The starting design is an 83-residue helical minibinder that rests its second and third helices against an ImmA/IrrE family metallo-endopeptidase from Streptococcus uberis. All structures and binding effects described here are computed, not measured.

Target sequence: MTAEELCESHGIPIYYFEGNDIDKEGIYNPYYNAIAINSNLDGIKKKKVIYHEFGHKDHTINFYNIHREKAEAQANRKMIRCLLEEYLPQLEDISEFNYIQFMEFAELTTNAEEAIILEELRKLVGN

Starting binder sequence: MSEIEKQLEEFKKMSDEVEEAYNNKDYEKAKRLLKEFRIKVREFIEIVYGGGEEDSEEQIKRQFIAILPFFRYLFLKNKLKKQ

Here is the predicted structure of the unmutated complex.
Amino acid sequence: MTAEELCESHGIPIYYFEGNDIDKEGIYNPYYNAIAINSNLDGIKKKKVIYHEFGHKDHTINFYNIHREKAEAQANRKMIRCLLEEYLPQLEDISEFNYIQFMEFAELTTNAEEAIILEELRKLVGN
Amino acid sequence: MSEIEKQLEEFKKMSDEVEEAYNNKDYEKAKRLLKEFRIKVREFIEIVYGGGEEDSEEQIKRQFIAILPFFRYLFLKNKLKKQ
């Protein structure tokens, strides 16, 4: 299932805008329940931005204004979760999972992101 | 009427004119009006997002309001893309 298909299955349309229309990579709008994505993005970067904005789907404007940092952290965690859910089925055996290879695939680099990967992996495999 | 409310009212009028032309199947008019609408929306967004903005609650709320016409533009653009 693609990132676009995931959003569609949740009733969240994705619109693409020209890169010079606004200086942003992606935008989730809770009023329209819709995502706008910069058309200059491609590959894994586009997918990450879509999953990040999808992670805001349960955030009200008021929650975002009061708990901005928490809302962004939740969206990043959702993005990592979505990437894992896409990545893991492609392995012949889950024992083949290597978080360093996953981080290279997802273009993730920080210790905080590594910790999230391990936490979300544990949840997905029931451990 | 606040300046933002006046601008939003103008955007509603402009976007309604695009949609009316579309509904009348006057797609060349709708595309022309859409280009005019895009220009005005971009100018408005530049004003709201520019000027050394800070991460205040008021600024965040202004940005959420200012982006609504942009999504309206994207919706109309997508409808016309199929024509």

Helix 2 follows a target loop. Binder Arg38 and Arg42 form salt bridges with its Asp21, while Ile45 and Tyr49 lie against its Ile22. Helix 3 lays Phe64, Ile67, Leu68, Phe70, Phe71 and Leu74 across a largely hydrophobic surface that includes target Tyr15, Phe17, Ile27, Tyr31 and Tyr32. This design is the first baseline, meaning the best design so far, from which each variant is made and against which it is judged.

The first variant changes binder Glu57 to Ile and Leu68 to Glu, and predicted binding is greatly reduced. In the baseline, Glu57 only grazes target Asn65, whereas Leu68 sits against target Tyr31 and Tyr32. The variant cannot be placed reliably, so its contacts are unknown. One plausible cost is stripping water from a carboxylate beside those rings.

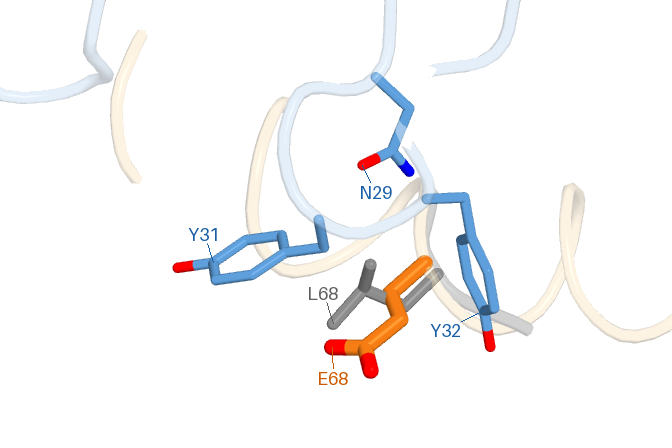
Binder Leu68 to Glu, with the old side chain in gray, the new one in orange, and target Asn29, Tyr31 and Tyr32 in blue. Only one of the repeated predictions is pictured each time, with dashes for its possible hydrogen bonds; a bond that most other predictions lack is treated as absent in the text.

Mutating Tyr49 to Phe and Phe75 to Ile is predicted to boost binding strongly. Tyr49 touches target Ile22 and Lys24, and Phe49, lacking the hydroxyl, keeps the Lys24 contact. Phe75 hardly reaches target Tyr15, but Ile75 nestles against both Tyr15 and Tyr32. The compact, branched side chain may fit these rings better, although the two mutations are not tested apart. Both carry forward into the new baseline.

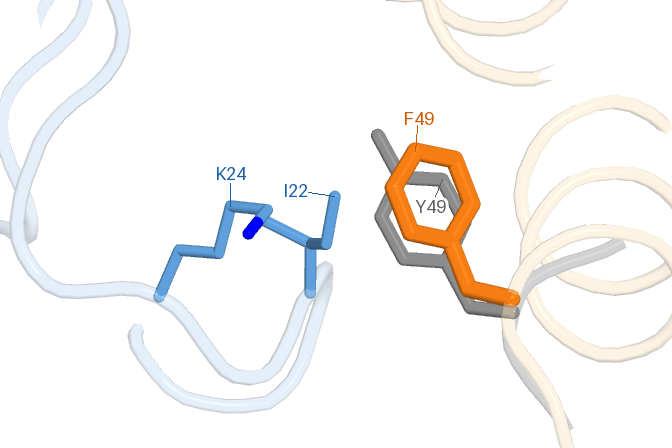
Binder Tyr49 to Phe, with target Ile22 and Lys24.

Ile45 to Met with Leu74 to Tyr is predicted to be very harmful. Met45 retains little of the packing of Ile45 on target Ile22. Tyr74 stays on target Phe17 and trades the leucine's Tyr15 contact for hydrogen bonds to target Asp21 and the Glu18 backbone. Those bonds, and some added packing by binder Ile60 and Phe64, apparently cannot make up for what is lost.

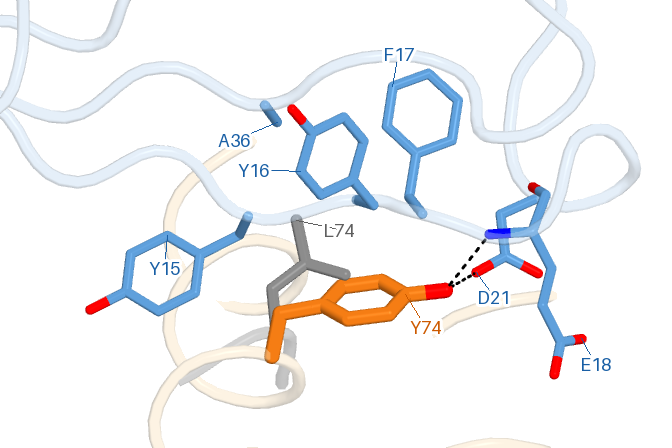
Binder Leu74 to Tyr, with target Tyr15, Phe17, Glu18 and Asp21.

Changing Arg38 to Gln and Arg42 to Glu sharply reduces predicted binding. Both arginines pair with target Asp21, and Arg42 also hydrogen-bonds to the backbone of target Asn20. Gln38 makes no lasting contact, while Glu42 puts a negative charge near Asp21. Replacing attraction with repulsion is the likely cause.

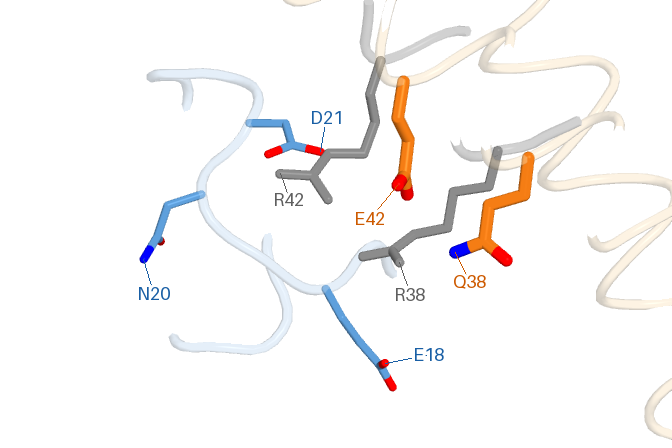
Binder Arg38 to Gln and Arg42 to Glu, with target Glu18, Asn20 and Asp21.

With Asp55 to Glu and Glu57 to Arg, predicted binding is essentially unchanged. Position 55, in a binder loop, keeps its salt bridge to target Arg68 and adds packing there. Arg57 lies along target Asn65 and Ile66, where the glutamate merely brushed Asn65. Extra contact here brings no evident gain, and neither mutation is kept.

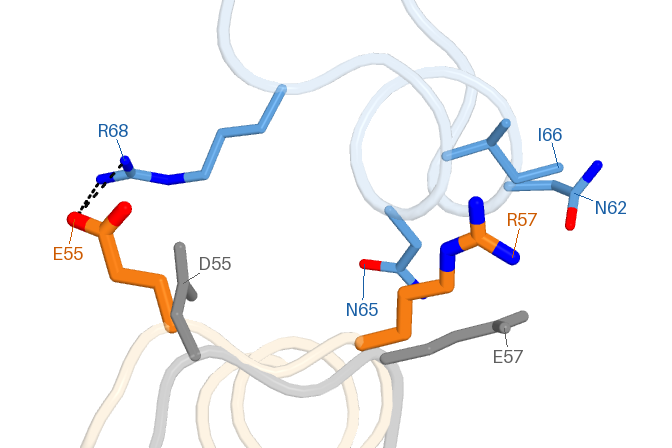
Binder Asp55 to Glu and Glu57 to Arg, with target Asn65, Ile66 and Arg68.

Ile45 to Thr together with Lys77 to Phe is predicted to diminish binding. The smaller, more polar Thr45 only skims target Asp21 and Ile22, and Phe77 gives up the lysine's salt bridge to target Glu18 without finding another partner. Either loss could be responsible.

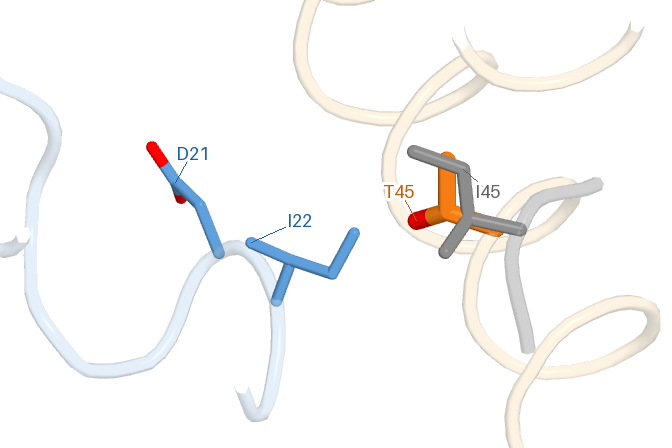
Binder Ile45 to Thr, with target Asp21 and Ile22.

Pairing Arg42 to Met with Leu74 to Tyr is predicted to be harmless, though no better than the baseline, which stays. Met42 still touches target Asp21 but loses the salt bridge and backbone hydrogen bond. Tyr74 again bonds to target Asp21 and the Glu18 backbone, perhaps compensating. Its tolerance here casts suspicion on Met45 in the earlier Tyr74 variant.

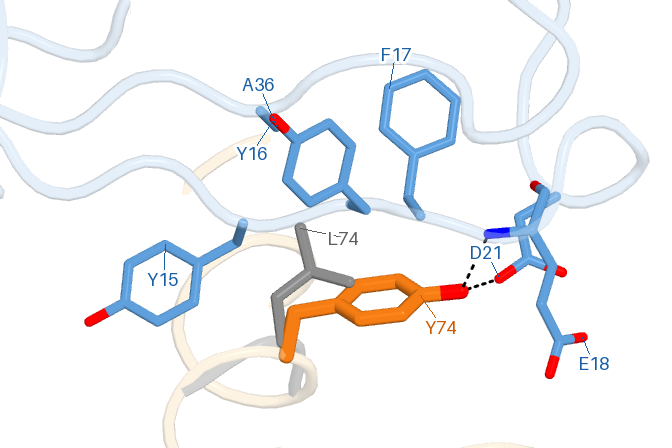
Binder Leu74 to Tyr, with target Tyr16, Phe17, Glu18 and Asp21.

The next variant takes Phe64 to Thr and Leu68 to Asp, and predicted binding is greatly reduced. Phe64 covers target Pro30 and Ile61, whereas Thr64 just brushes target Asn65. Asp68 scarcely meets the tyrosines that the leucine rests on, and the salt bridge from binder Asp55 to target Arg68 also goes. Short polar side chains probably leave this hydrophobic surface poorly covered.

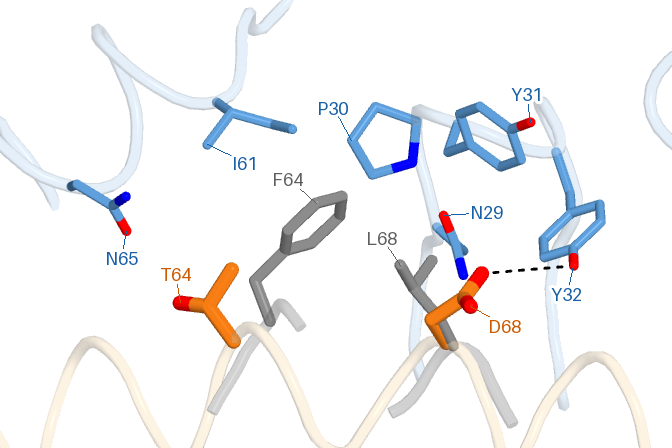
Binder Phe64 to Thr and Leu68 to Asp, with target Pro30, Tyr31, Tyr32 and Ile61.

Ile45 to Phe and Tyr73 to Asn are together predicted to be very harmful. Phe45 still meets target Ile22, and Asn73 loses only a glancing contact with target Asp21. However, binder Arg38 and Phe70 both lose their hold on Asp21. A bulky ring at 45 may disturb how its neighbors meet the target loop, even while keeping its own contact.

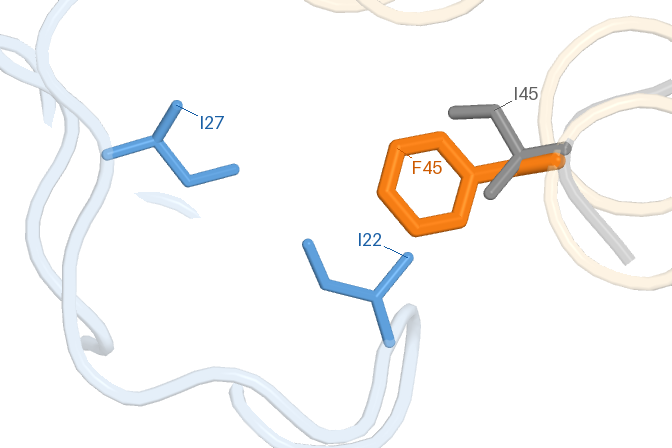
Binder Ile45 to Phe, with target Ile22 and Ile27.

Returning Ile75 to Phe while changing Asn78 to Leu is predicted to diminish binding severely. Both baseline residues lean on target Tyr15, and Ile75 also on Tyr32. No trustworthy pose emerges for the variant. The result fits a preference for isoleucine over phenylalanine at 75, but Leu78 may contribute.

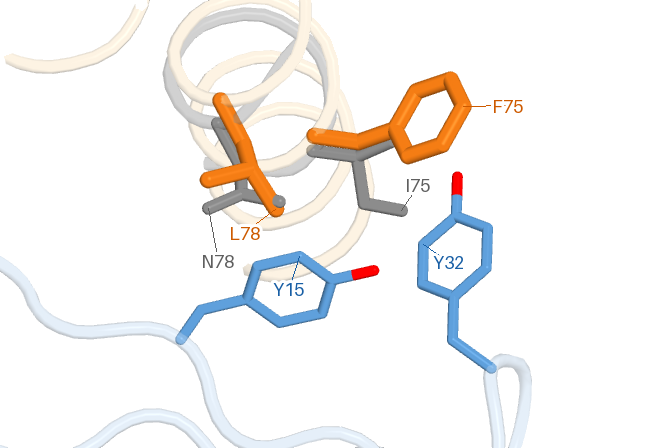
Binder Ile75 to Phe and Asn78 to Leu, with target Tyr15 and Tyr32.

With Glu57 to Phe and Leu68 to Tyr, predicted binding is greatly reduced. Phe57 finds no stable partner, and Tyr68 touches target Tyr31 and Tyr32 as the leucine does. Nearby, binder Phe64 exchanges target Pro30 for target Tyr64, and binder Ile67 gains target Asn29. These shifts may reflect crowding by the larger ring, but the contacts do not clearly explain so large a loss.

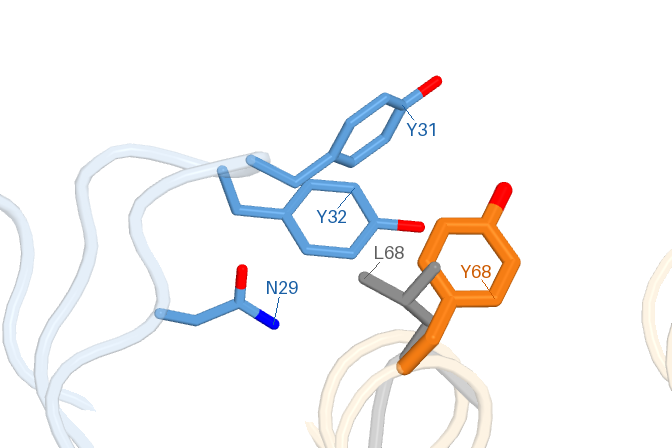
Binder Leu68 to Tyr, with target Asn29, Tyr31 and Tyr32.

Gln63 to Glu with Pro69 to Gly is predicted to be helpful. Neither position holds a contact with the target before or after. Elsewhere, binder Asp55 loses target Arg68 and binder Phe64 loses target Pro30, so the contacts do not account for the gain. Since proline interrupts helical hydrogen bonding, removing it may let helix 3 settle more favorably. Both mutations join the baseline.

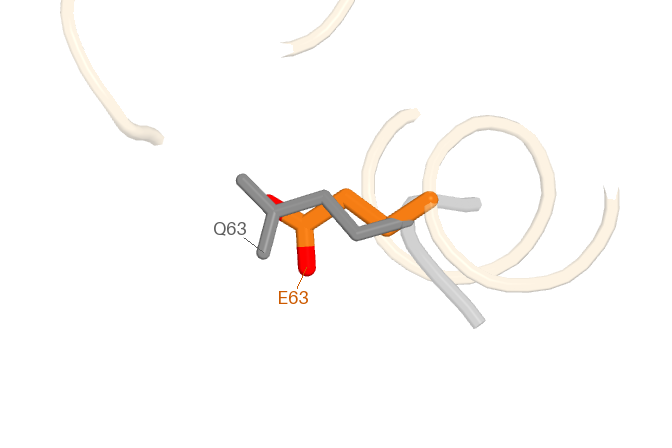
Binder Gln63 to Glu, with no target residue near enough to draw.

Mutating Phe64 to Arg and Leu74 to Ile reduces predicted binding. Arg64 keeps only a trace of the ring's contact with target Ile61. Ile74 stays on target Tyr15 but exchanges Phe17 for Ala36. Poorer hydrophobic packing at either site could explain the decline.

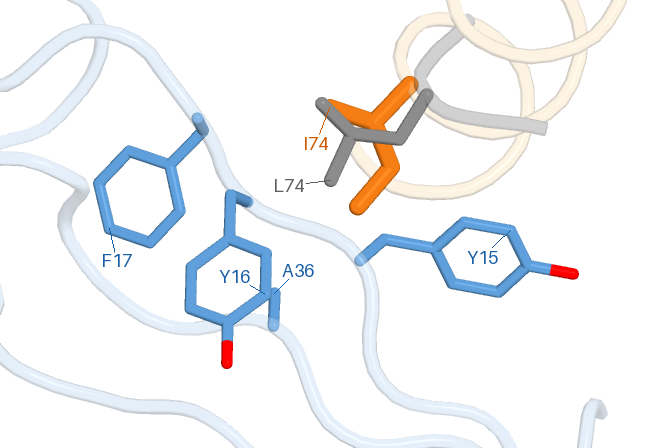
Binder Leu74 to Ile, with target Tyr15, Phe17 and Ala36.

Asp55 to Arg combined with Phe71 to Thr is predicted to be very harmful. Asp55 has no regular partner in this baseline, but Phe71 sits among target Ile27, Asn29, Tyr32, Ala34, Ile35 and Ala36. The variant has no dependable pose, though threonine is presumably too small to fill the space the ring leaves.

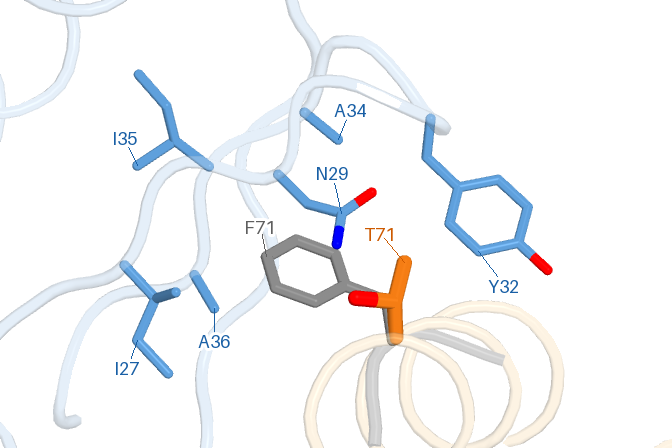
Binder Phe71 to Thr, overlaid on the baseline pose, with target Ile27, Asn29, Tyr32, Ala34, Ile35 and Ala36.

When Asp55 to Arg comes instead with Lys61 to Arg, predicted binding is about the same, and the baseline stays. Arg55 approaches the like charge of target Arg68, while binder position 61 makes no persistent contact with either side chain. Because Arg55 is tolerated here, losing Phe71 is the likely cause of the previous result.

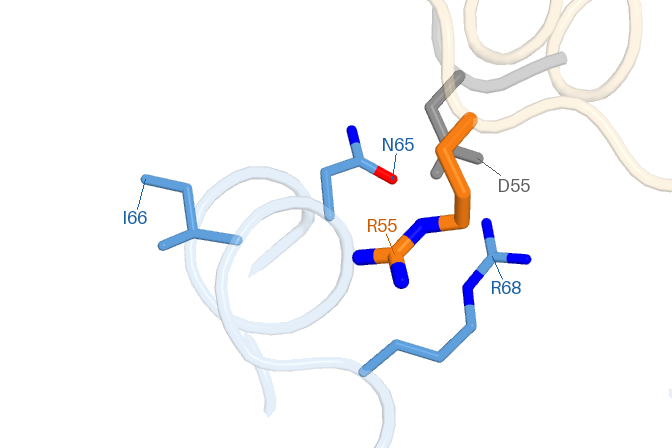
Binder Asp55 to Arg, with target Asn65, Ile66 and Arg68.

Leu68 to Phe with Leu74 to Asn is predicted to diminish binding greatly. Leu68 normally rests on target Tyr31 and Tyr32, and Leu74 on target Tyr15 and Phe17. The variant's placement is too uncertain to assign contacts. Excess bulk at 68, lost hydrophobic surface at 74, or both could be responsible.

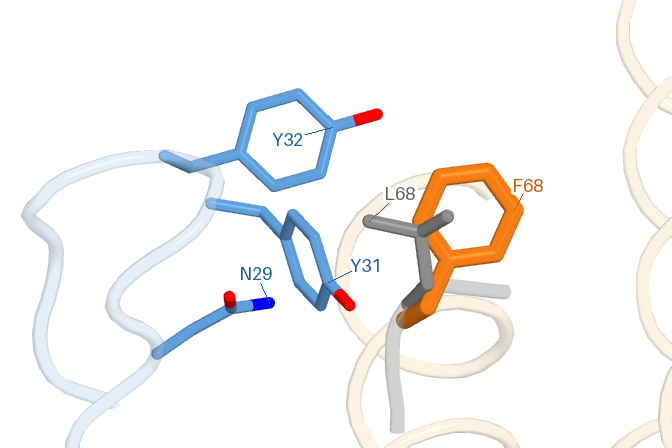
Binder Leu68 to Phe, with target Asn29, Tyr31 and Tyr32.

Changing Leu68 to Asn and Ile75 to Met leaves predicted binding roughly unchanged. Asn68 stays against target Tyr31 and Tyr32 and adds a hydrogen bond to target Asn29. Met75 preserves the contacts with target Tyr15 and Tyr32. This suggests that position 68 accepts polarity if the residue is neutral and near leucine in size. Neither mutation is kept.

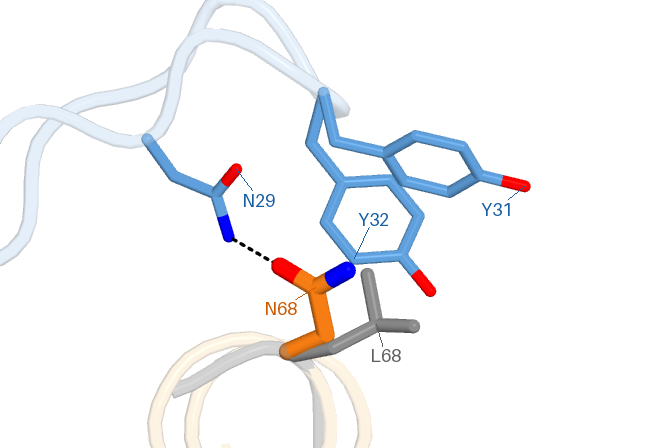
Binder Leu68 to Asn, with target Asn29, Tyr31 and Tyr32.

The best design overall carries Tyr49 to Phe, Gln63 to Glu, Pro69 to Gly and Phe75 to Ile. Its predicted binding is greatly improved over the start, and its interface is modelled with confidence.

Final binder sequence: MSEIEKQLEEFKKMSDEVEEAYNNKDYEKAKRLLKEFRIKVREFIEIVFGGGEEDSEEQIKREFIAILGFFRYLILKNKLKKQ

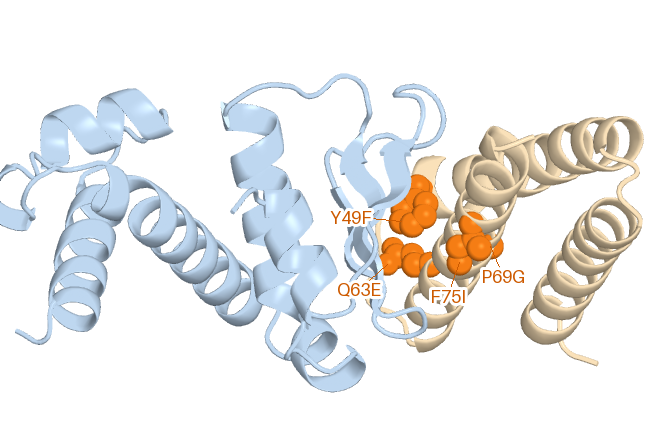
The final complex, with the target in pale blue, the binder in pale orange, and side chains that differ from the start as orange spheres.

Against this target, the predictions favor a closely fitted hydrophobic face on binder helix 3, with phenylalanine at 71 and probably at 64, accompanied by Ile67 and Phe70, which no variant tests. Position 68 suits a neutral, medium-sized residue such as leucine or asparagine, and 75 suits isoleucine or methionine. At 74, leucine is favored and tyrosine can be tolerated, and both reach target Phe17. On helix 2, the predictions favor isoleucine at 45 against target Ile22, phenylalanine at 49, and positive charge facing target Asp21, although Arg42 can give way to methionine when Tyr74 is present.

The changes to avoid, as inferred from paired mutations, are an acid facing target Asp21, replacement of binder Ile45, acids or aromatic rings at 68, phenylalanine at 75, and small polar residues at 64, 71 or 74. The predictions also favor Glu63 with Gly69 over the original glutamine and proline, so the helix that carries the contacts deserves attention even where it does not touch the target.